Q: The target is a thioredoxin domain-containing protein from lamprey (Petromyzontidae).

Target sequence: VTFYFSSQSDFDEIKGCAGSRLIILFFTAKWCGPCQQIKEPYHTMAEKEEYNAVFCEVDVDEAADLLSSFGINCMPTFVFFKDGIQLEKLEGGSQGNLRKRIEKYE

Starting nanobody, numbered sequentially: QVQLQESGGGLVQAGDSLRLSCAASGRTSGITIMGWFRQAPGKEREFVAASDGINYLKDSVKGRFTISRNNAKNTVYLQMNSLKPEDTAVYYCVALSGGSGSSDGDNLYTMYWGQGTQVTVSS

Co-folded model of the target and the binder:
Amino acid sequence: VTFYFSSQSDFDEIKGCAGSRLIILFFTAKWCGPCQQIKEPYHTMAEKEEYNAVFCEVDVDEAADLLSSFGINCMPTFVFFKDGIQLEKLEGGSQGNLRKRIEKYE
Amino acid sequence: QVQLQESGGGLVQAGDSLRLSCAASGRTSGITIMGWFRQAPGKEREFVAASDGINYLKDSVKGRFTISRNNAKNTVYLQMNSLKPEDTAVYYCVALSGGSGSSDGDNLYTMYWGQGTQVTVSS
Repeated sequence: VTFYFSSQSDFDEIKGCAGSRLIILFFTAKWCGPCQQIKEPYHTMAEKEEYNAVFCEVDVDEAADLLSSFGINCMPTFVFFKDGIQLEKLEGGSQGNLRKRIEKYE
Repeated sequence: QVQLQESGGGLVQAGDSLRLSCAASGRTSGITIMGWFRQAPGKEREFVAASDGINYLKDSVKGRFTISRNNAKNTVYLQMNSLKPEDTAVYYCVALSGGSGSSDGDNLYTMYWGQGTQVTVSS
């Protein structure tokens, strides 16, 4: 299941609920072609591939302030958190790189 | 590197029109998308419009705002009609460069932001 959020308080709520699970933040926009290309694979990972992770989606059209909060300069960008610690920002829409990071950190 | 310069902001009355312009310079050959965000006092920055050949507008401004581009000049325009006090904000130009995918992660947009231009709509 993919969780959508648009504010820092929404993210704080997800951190409280995730426990020790990996949290993935997918920064995306409707007008971002590379983002749209990886969106279905991302949802498939969240719904059908049994990762021990919380899959989140941040639509920058509704959450542009989060771009500055997380230092996002490229799209798509995936941010990985675990136990309240940001582990990595992964820039770009490579499904292979995304899978490697999820497997590394989960 | 891409530099963006906005112009056309100002103080107007409700019902007036304004046209914002944003010209890109520097490494402009890779720019795929240009668009506009805005930030009202005390509020979060929000999307207004973008264009990659197809125009995208926020629902709340559809019918009042129009986006267009002159690719030869690397310039995007925001035509704002029937302005309301709630349209008061700093309007920021954005440009996205890149977008050609490869098999292993070069498929991304780098985002560039302008300095912003103030639009104030008095009642």

A: All structures and outcomes here are computed predictions, not measurements.

Q: The first step changes binder I to A at position 33, in CDR1, where isoleucine rests against target W31. How does it compare with the starting design?

A: It far outperforms the start in predicted binding and becomes the current lead. Alanine still touches W31, while binder D52, Y56 and L96 gain contacts with target W31, K30 and C32, respectively. The smaller side chain probably lets its neighbours settle closer.

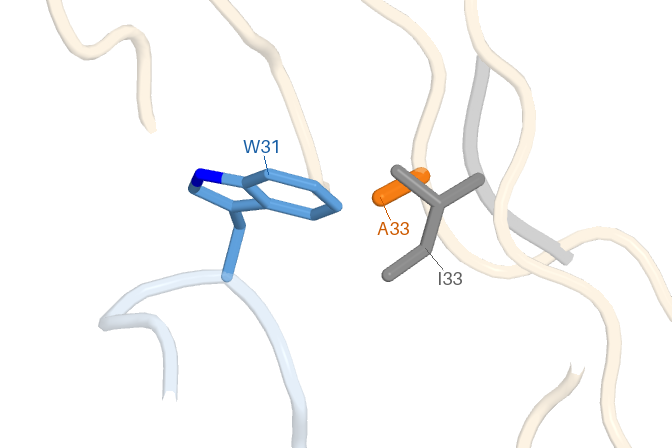
I to A at position 33 beside target W31, with the old side chain gray, the new orange and the target blue. Here and below, any dashes link polar atoms that lie close in one sampled model; the text goes by what most predictions agree on, which may be fewer bonds.

Q: Binder L96, in CDR3, touches target W31, C32 and M75. Does L to T at position 96 impair binding?

A: No, predicted binding is about the same, and the lead keeps leucine. Threonine reaches only W31. Binder Y109 gains target C32 and G33, perhaps compensating, while binder N107 loses its hydrogen bond to target Q37.

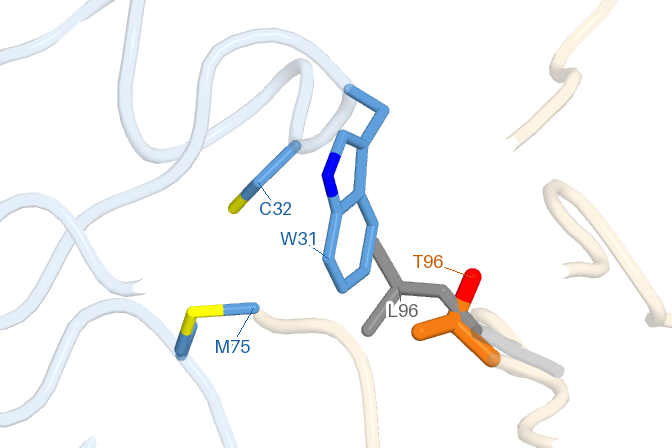
L to T at position 96, with target W31, C32 and M75.

Q: Binder D52, in CDR2, lies against target W31. Does D to T at position 52 help or hurt?

A: It hurts predicted binding. Threonine still meets W31, but binder A33 no longer does, and binder D106 gains a hydrogen bond to target N97. A branch beside the backbone may fit poorly here.

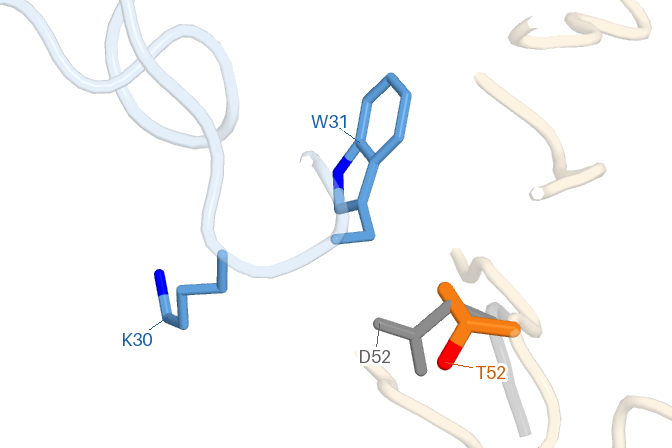
D to T at position 52, with target K30 and W31.

Q: Binder Y56, also in CDR2, leans on target K30 and W31. How does Y to N at position 56 compare with the current lead?

A: Its predicted affinity falls short. Asparagine only grazes W31, suggesting that the broad aromatic ring supplies useful packing.

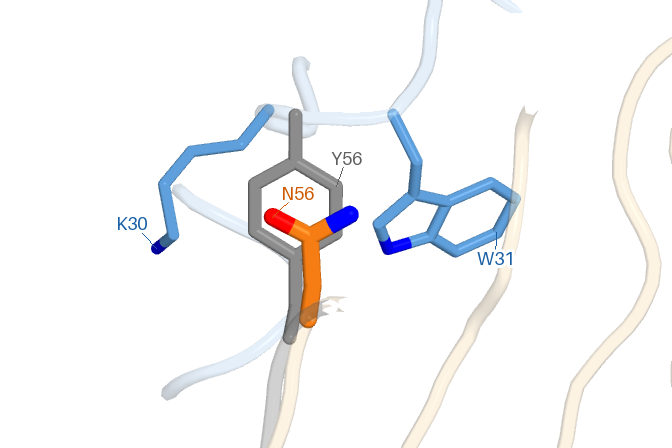
Y to N at position 56, with target K30 and W31.

Q: Binder T110, in CDR3, just brushes target N73 and C74. Does T to L at position 110 impair binding?

A: Yes, modelled binding is impaired. Leucine makes no firmer contact, and binder M111 loses target I72. The added bulk may unsettle that neighbour while burying little itself.

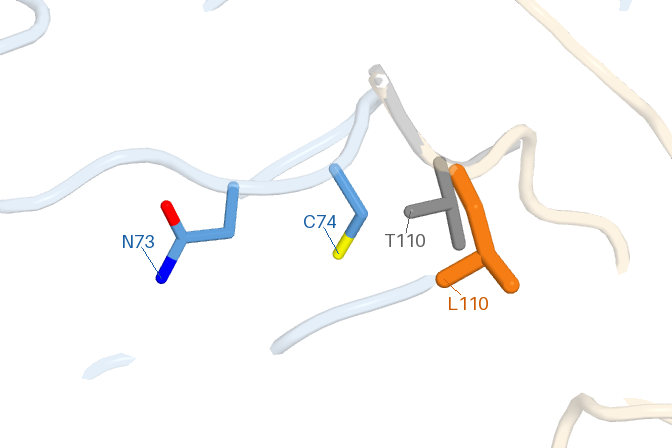
T to L at position 110, with target N73 and C74.

Q: Back at the aspartate against target W31, does D to H at position 52 help or hurt?

A: It is predicted to hurt. Histidine also touches W31, so the contacts leave the decline unexplained.

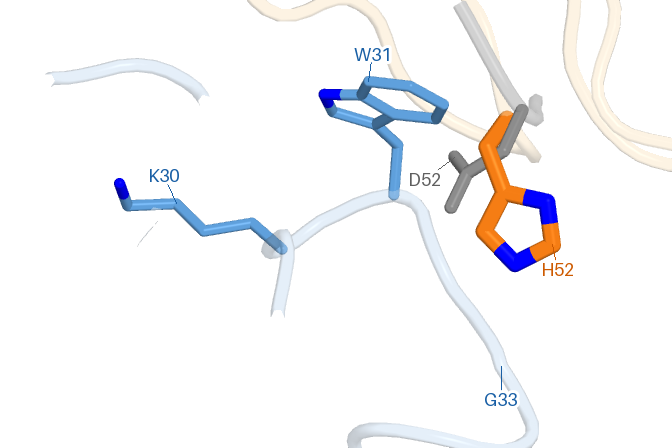
D to H at position 52, with target K30, W31 and G33.

Q: Binder Y109, in CDR3, touches target P34 and shares a backbone hydrogen bond with target M75. How does Y to W at position 109 compare?

A: It falls short of the current lead in predicted affinity. Tryptophan keeps both interactions and adds target C32 and G33. More contact need not mean a better fit, and the larger ring may crowd this spot.

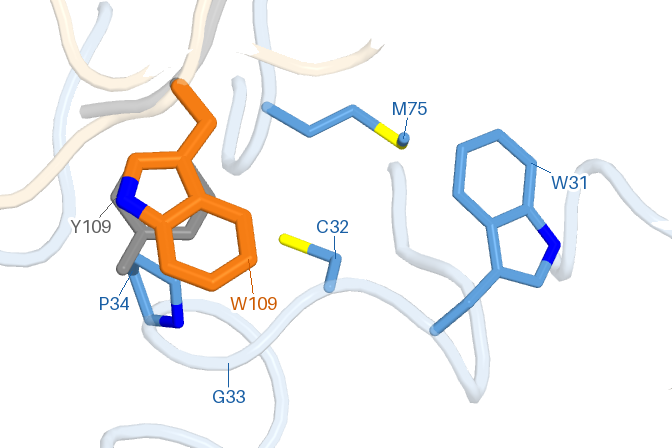
Y to W at position 109, with target C32, G33, P34 and M75.

Q: Does Y to L at position 109, replacing that same tyrosine on target P34, impair binding?

A: No, it improves predicted binding and joins A33 in the current lead. Leucine touches target C32 and P34 and preserves the backbone bond to M75. A smaller hydrophobic side chain seems to suit this patch.

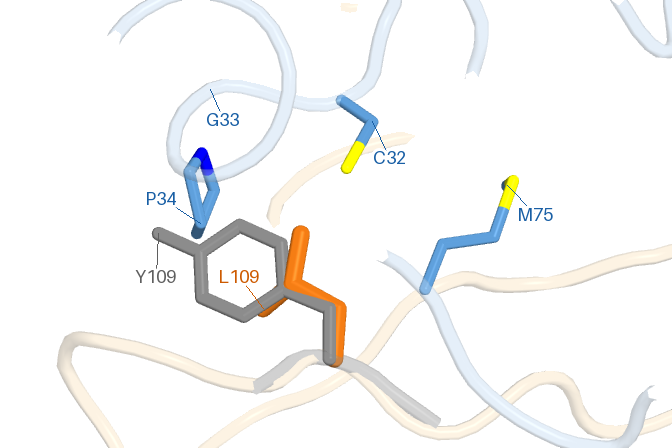
Y to L at position 109, with target C32, P34 and M75.

Q: Does D to N at position 52, removing the charge beside target W31, help or hurt?

A: Neither, by prediction, so aspartate stays. Asparagine holds the W31 contact, suggesting that shape matters more than charge. Binder A33 loses W31 here too, so that loss alone cannot explain threonine's result.

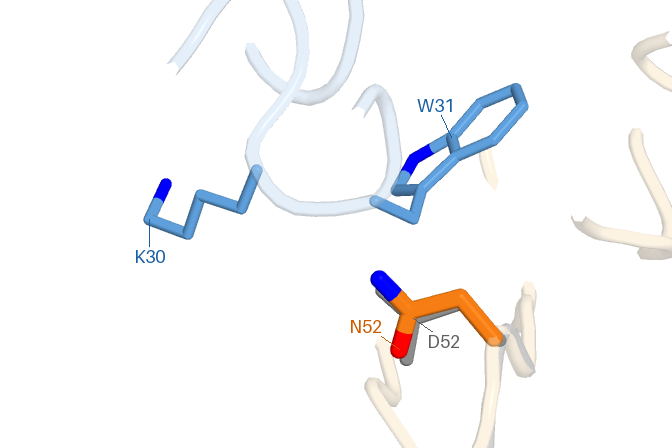
D to N at position 52, with target K30 and W31.

Q: How does L to F at position 96 compare, replacing the leucine on target W31, C32 and M75?

A: Its computed affinity falls far below the current lead's. Phenylalanine retains only W31, while binder A33 loses target W31 and binder M111 loses target C74. Since the smaller threonine is tolerated, crowding is the likely cause.

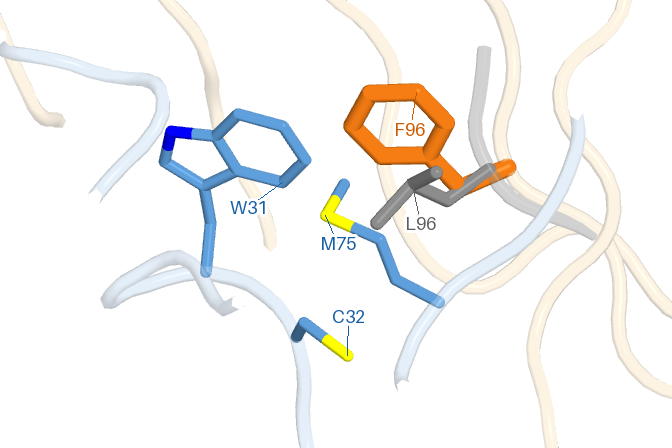
L to F at position 96, with target W31, C32 and M75.

Q: Does D to P at position 52, again at the contact with target W31, impair binding?

A: Yes, binding is expected to weaken. Proline still touches W31, so the contacts offer no reason, though its ring might constrain the loop.

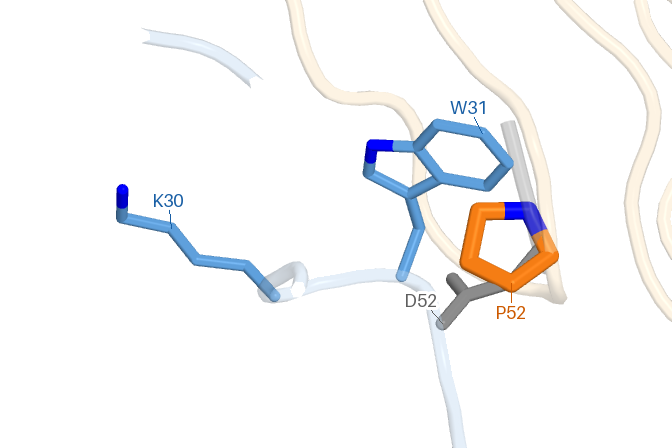
D to P at position 52, with target K30 and W31.

Q: Binder A33 sits against target W31. Does A to F at position 33 help or hurt?

A: It hurts predicted binding badly. The nanobody adopts a different pose, with phenylalanine making no consistent target contact. Together with the isoleucine comparison, this suggests there is room only for a small residue.

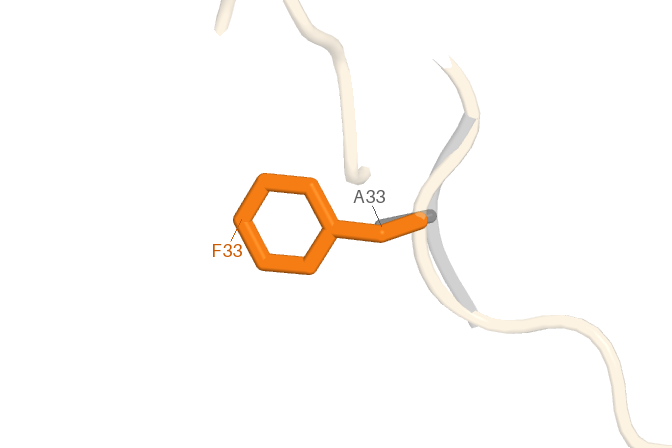
A to F at position 33, with the old binder overlaid on the new pose and no target residue near enough to draw.

Q: The next step combines D to G at position 52, Y to N at 56, L to M at 96 and L to F at 108. The first three flank target W31, while binder L108, in CDR3, touches target C74, E91 and G92. How does it compare?

A: It falls far short in predicted affinity. Glycine loses contact, and asparagine trades its packing for a hydrogen bond to target D61. Methionine keeps leucine's partners, while phenylalanine loses E91. Thinner packing around W31 may contribute, but only the change at 56 is shown to hurt alone.

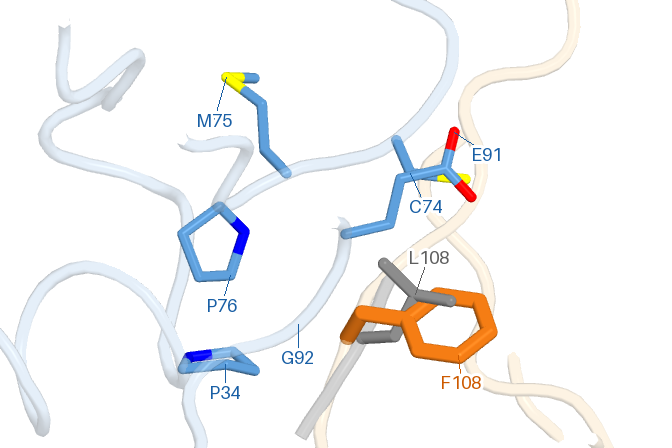
L to F at position 108, with target C74, E91 and G92.

Q: Now take L to M at position 96, D to P at 106, and L to I at both 108 and 109. Binder D106 has no stable contact, while the leucines cover target residues including W31, C74 and C32. Does this impair binding?

A: Yes, severely, in the prediction. Positions 96 and 108 keep their partners, proline stays unengaged, and binder I109 loses target C32 while retaining P34 and the M75 bond. Proline and the isoleucines may restrict CDR3, but no single change can be blamed.

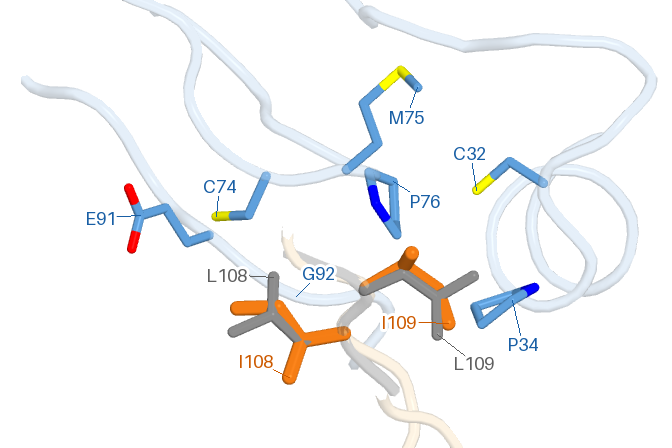
L to I at positions 108 and 109, with target C32, P34, C74 and M75.

Q: Consider A to N at position 33, D to E at 52, Y to F at 56 and L to N at 96, all at contacts with target W31. Does that help or hurt?

A: It greatly hurts modelled binding. Binder N33 and E52 only skim W31, F56 keeps tyrosine's contacts, and N96 loses target C32 and M75. Together they probably make a looser, more polar pocket for the tryptophan.

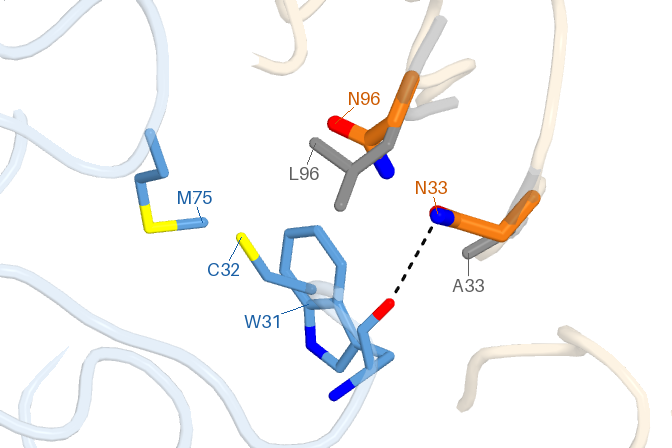
L to N at position 96 and A to N at 33, with target W31, C32 and M75.

Q: Next come Y to R at position 56, V to A at 94, N to R at 107 and L to I at 108. Binder Y56 touches target K30 and W31, V94 grazes W31, N107 bonds to target G93 through the backbone, and L108 meets target C74, E91 and G92. How does this compare?

A: Predicted affinity is far below the current lead's. Binder R56 keeps only K30, R107 touches target P34 without the G93 bond, and A94 and I108 keep their contacts. Binder D106 gains target S94, but binder F47 loses W31 and M111 loses target I72 and C74. These scattered losses may add up.

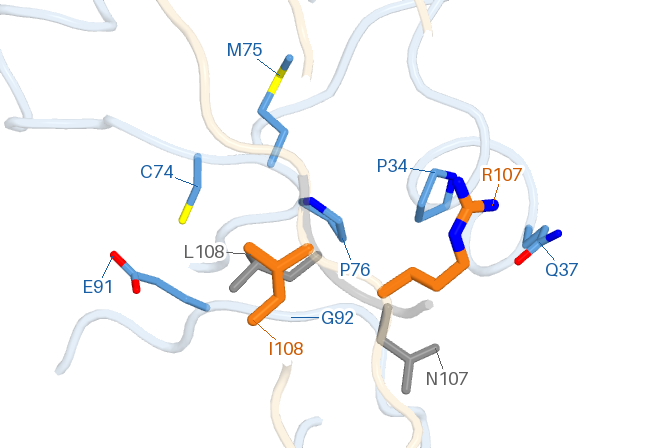
L to I at position 108 and N to R at 107, with target P34, C74, E91 and G92.

Q: Does N to R at position 107 alone, at the backbone bond to target G93, impair binding?

A: No, predicted binding is left intact, and the lead is unchanged. Arginine keeps the bond and adds target P34, so this change alone does not account for the previous decline.

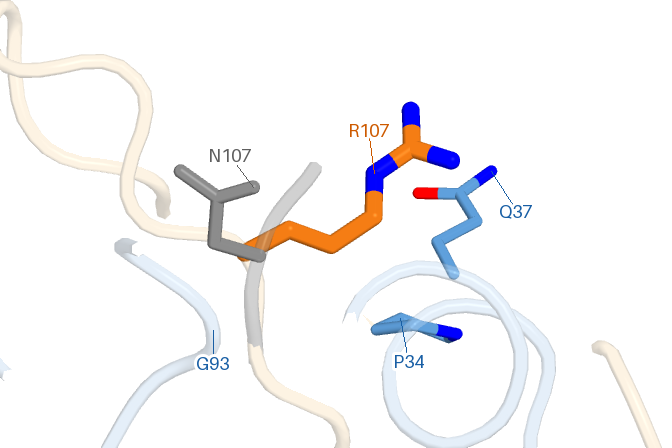
N to R at position 107, with target P34, Q37 and G93.

Q: At that same link to target G93, does N to Y at position 107 help or hurt?

A: Neither, as modelled, so asparagine stays. The bond persists, and because it uses backbone atoms, the side chain probably matters little.

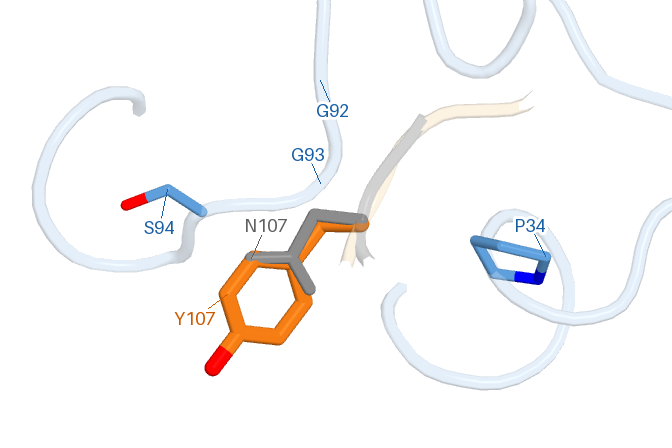
N to Y at position 107, with target P34, G92, G93 and S94.

Q: This CDR3 step changes G to D at position 105, D to N at 106, N to P at 107 and L to V at 108. The first two lack stable contacts, binder N107 bonds to target G93, and L108 touches target C74, E91 and G92. How does it compare?

A: It outperforms the current lead in predicted affinity and replaces it. Binder D105 brushes target S94. Binder N106 hydrogen-bonds to the backbone of target E91, G93 and S94 and rests against G92 and S94. Proline keeps the G93 bond and touches target P34 and G93, while valine retains C74 and G92. The new hydrogen bonds, perhaps steadied by proline, could explain the gain, though no change is isolated.

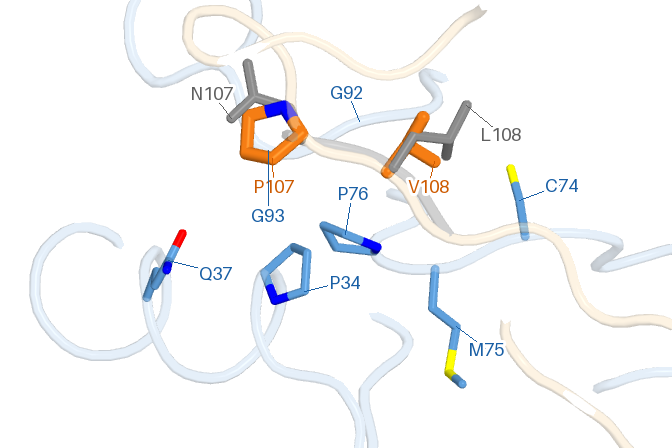
N to P at position 107 and L to V at 108, with target P34, C74, G92 and G93.

Q: Which design is best overall?

A: That one, carrying A33, D105, N106, P107, V108 and L109. It is predicted to bind far better than the start, with a confidently modelled interface.

Final sequence: QVQLQESGGGLVQAGDSLRLSCAASGRTSGITAMGWFRQAPGKEREFVAASDGINYLKDSVKGRFTISRNNAKNTVYLQMNSLKPEDTAVYYCVALSGGSGSSDDNPVLTMYWGQGTQVTVSS

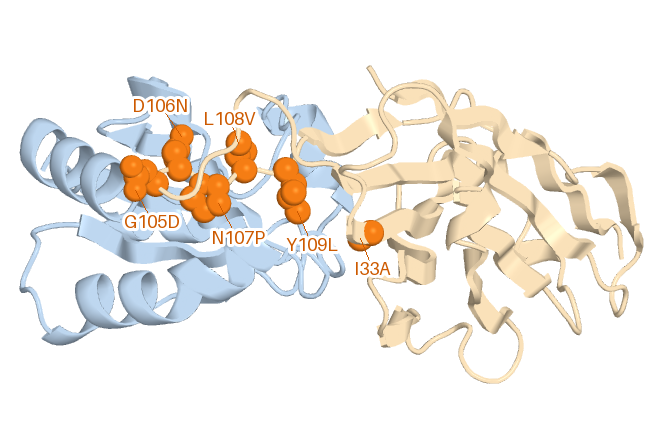
The final complex, with the target pale blue, the binder pale orange and side chains that differ from the start as orange spheres.

Q: What does this target want from a binder?

A: The predictions favor a snug pocket around target W31, lined by binder F37, F47, A50 and V94. Completing it are a small residue at 33, aspartate or asparagine at 52, tyrosine at 56, and leucine or threonine at 96.

Along CDR3, they favor backbone hydrogen bonds from binder positions 107, 109 and 111 to target G93, M75 and N73, respectively. Leucine suits 109, binder M111 covers the patch around target L67 and I72, and 107 accepts varied side chains. The D105 to V108 segment is favored as a unit, with N106 bonding to the target's backbone.

They disfavor phenylalanine at 33 or 96, tryptophan at 109, leucine at 110, asparagine at 56, and threonine, histidine or proline at 52.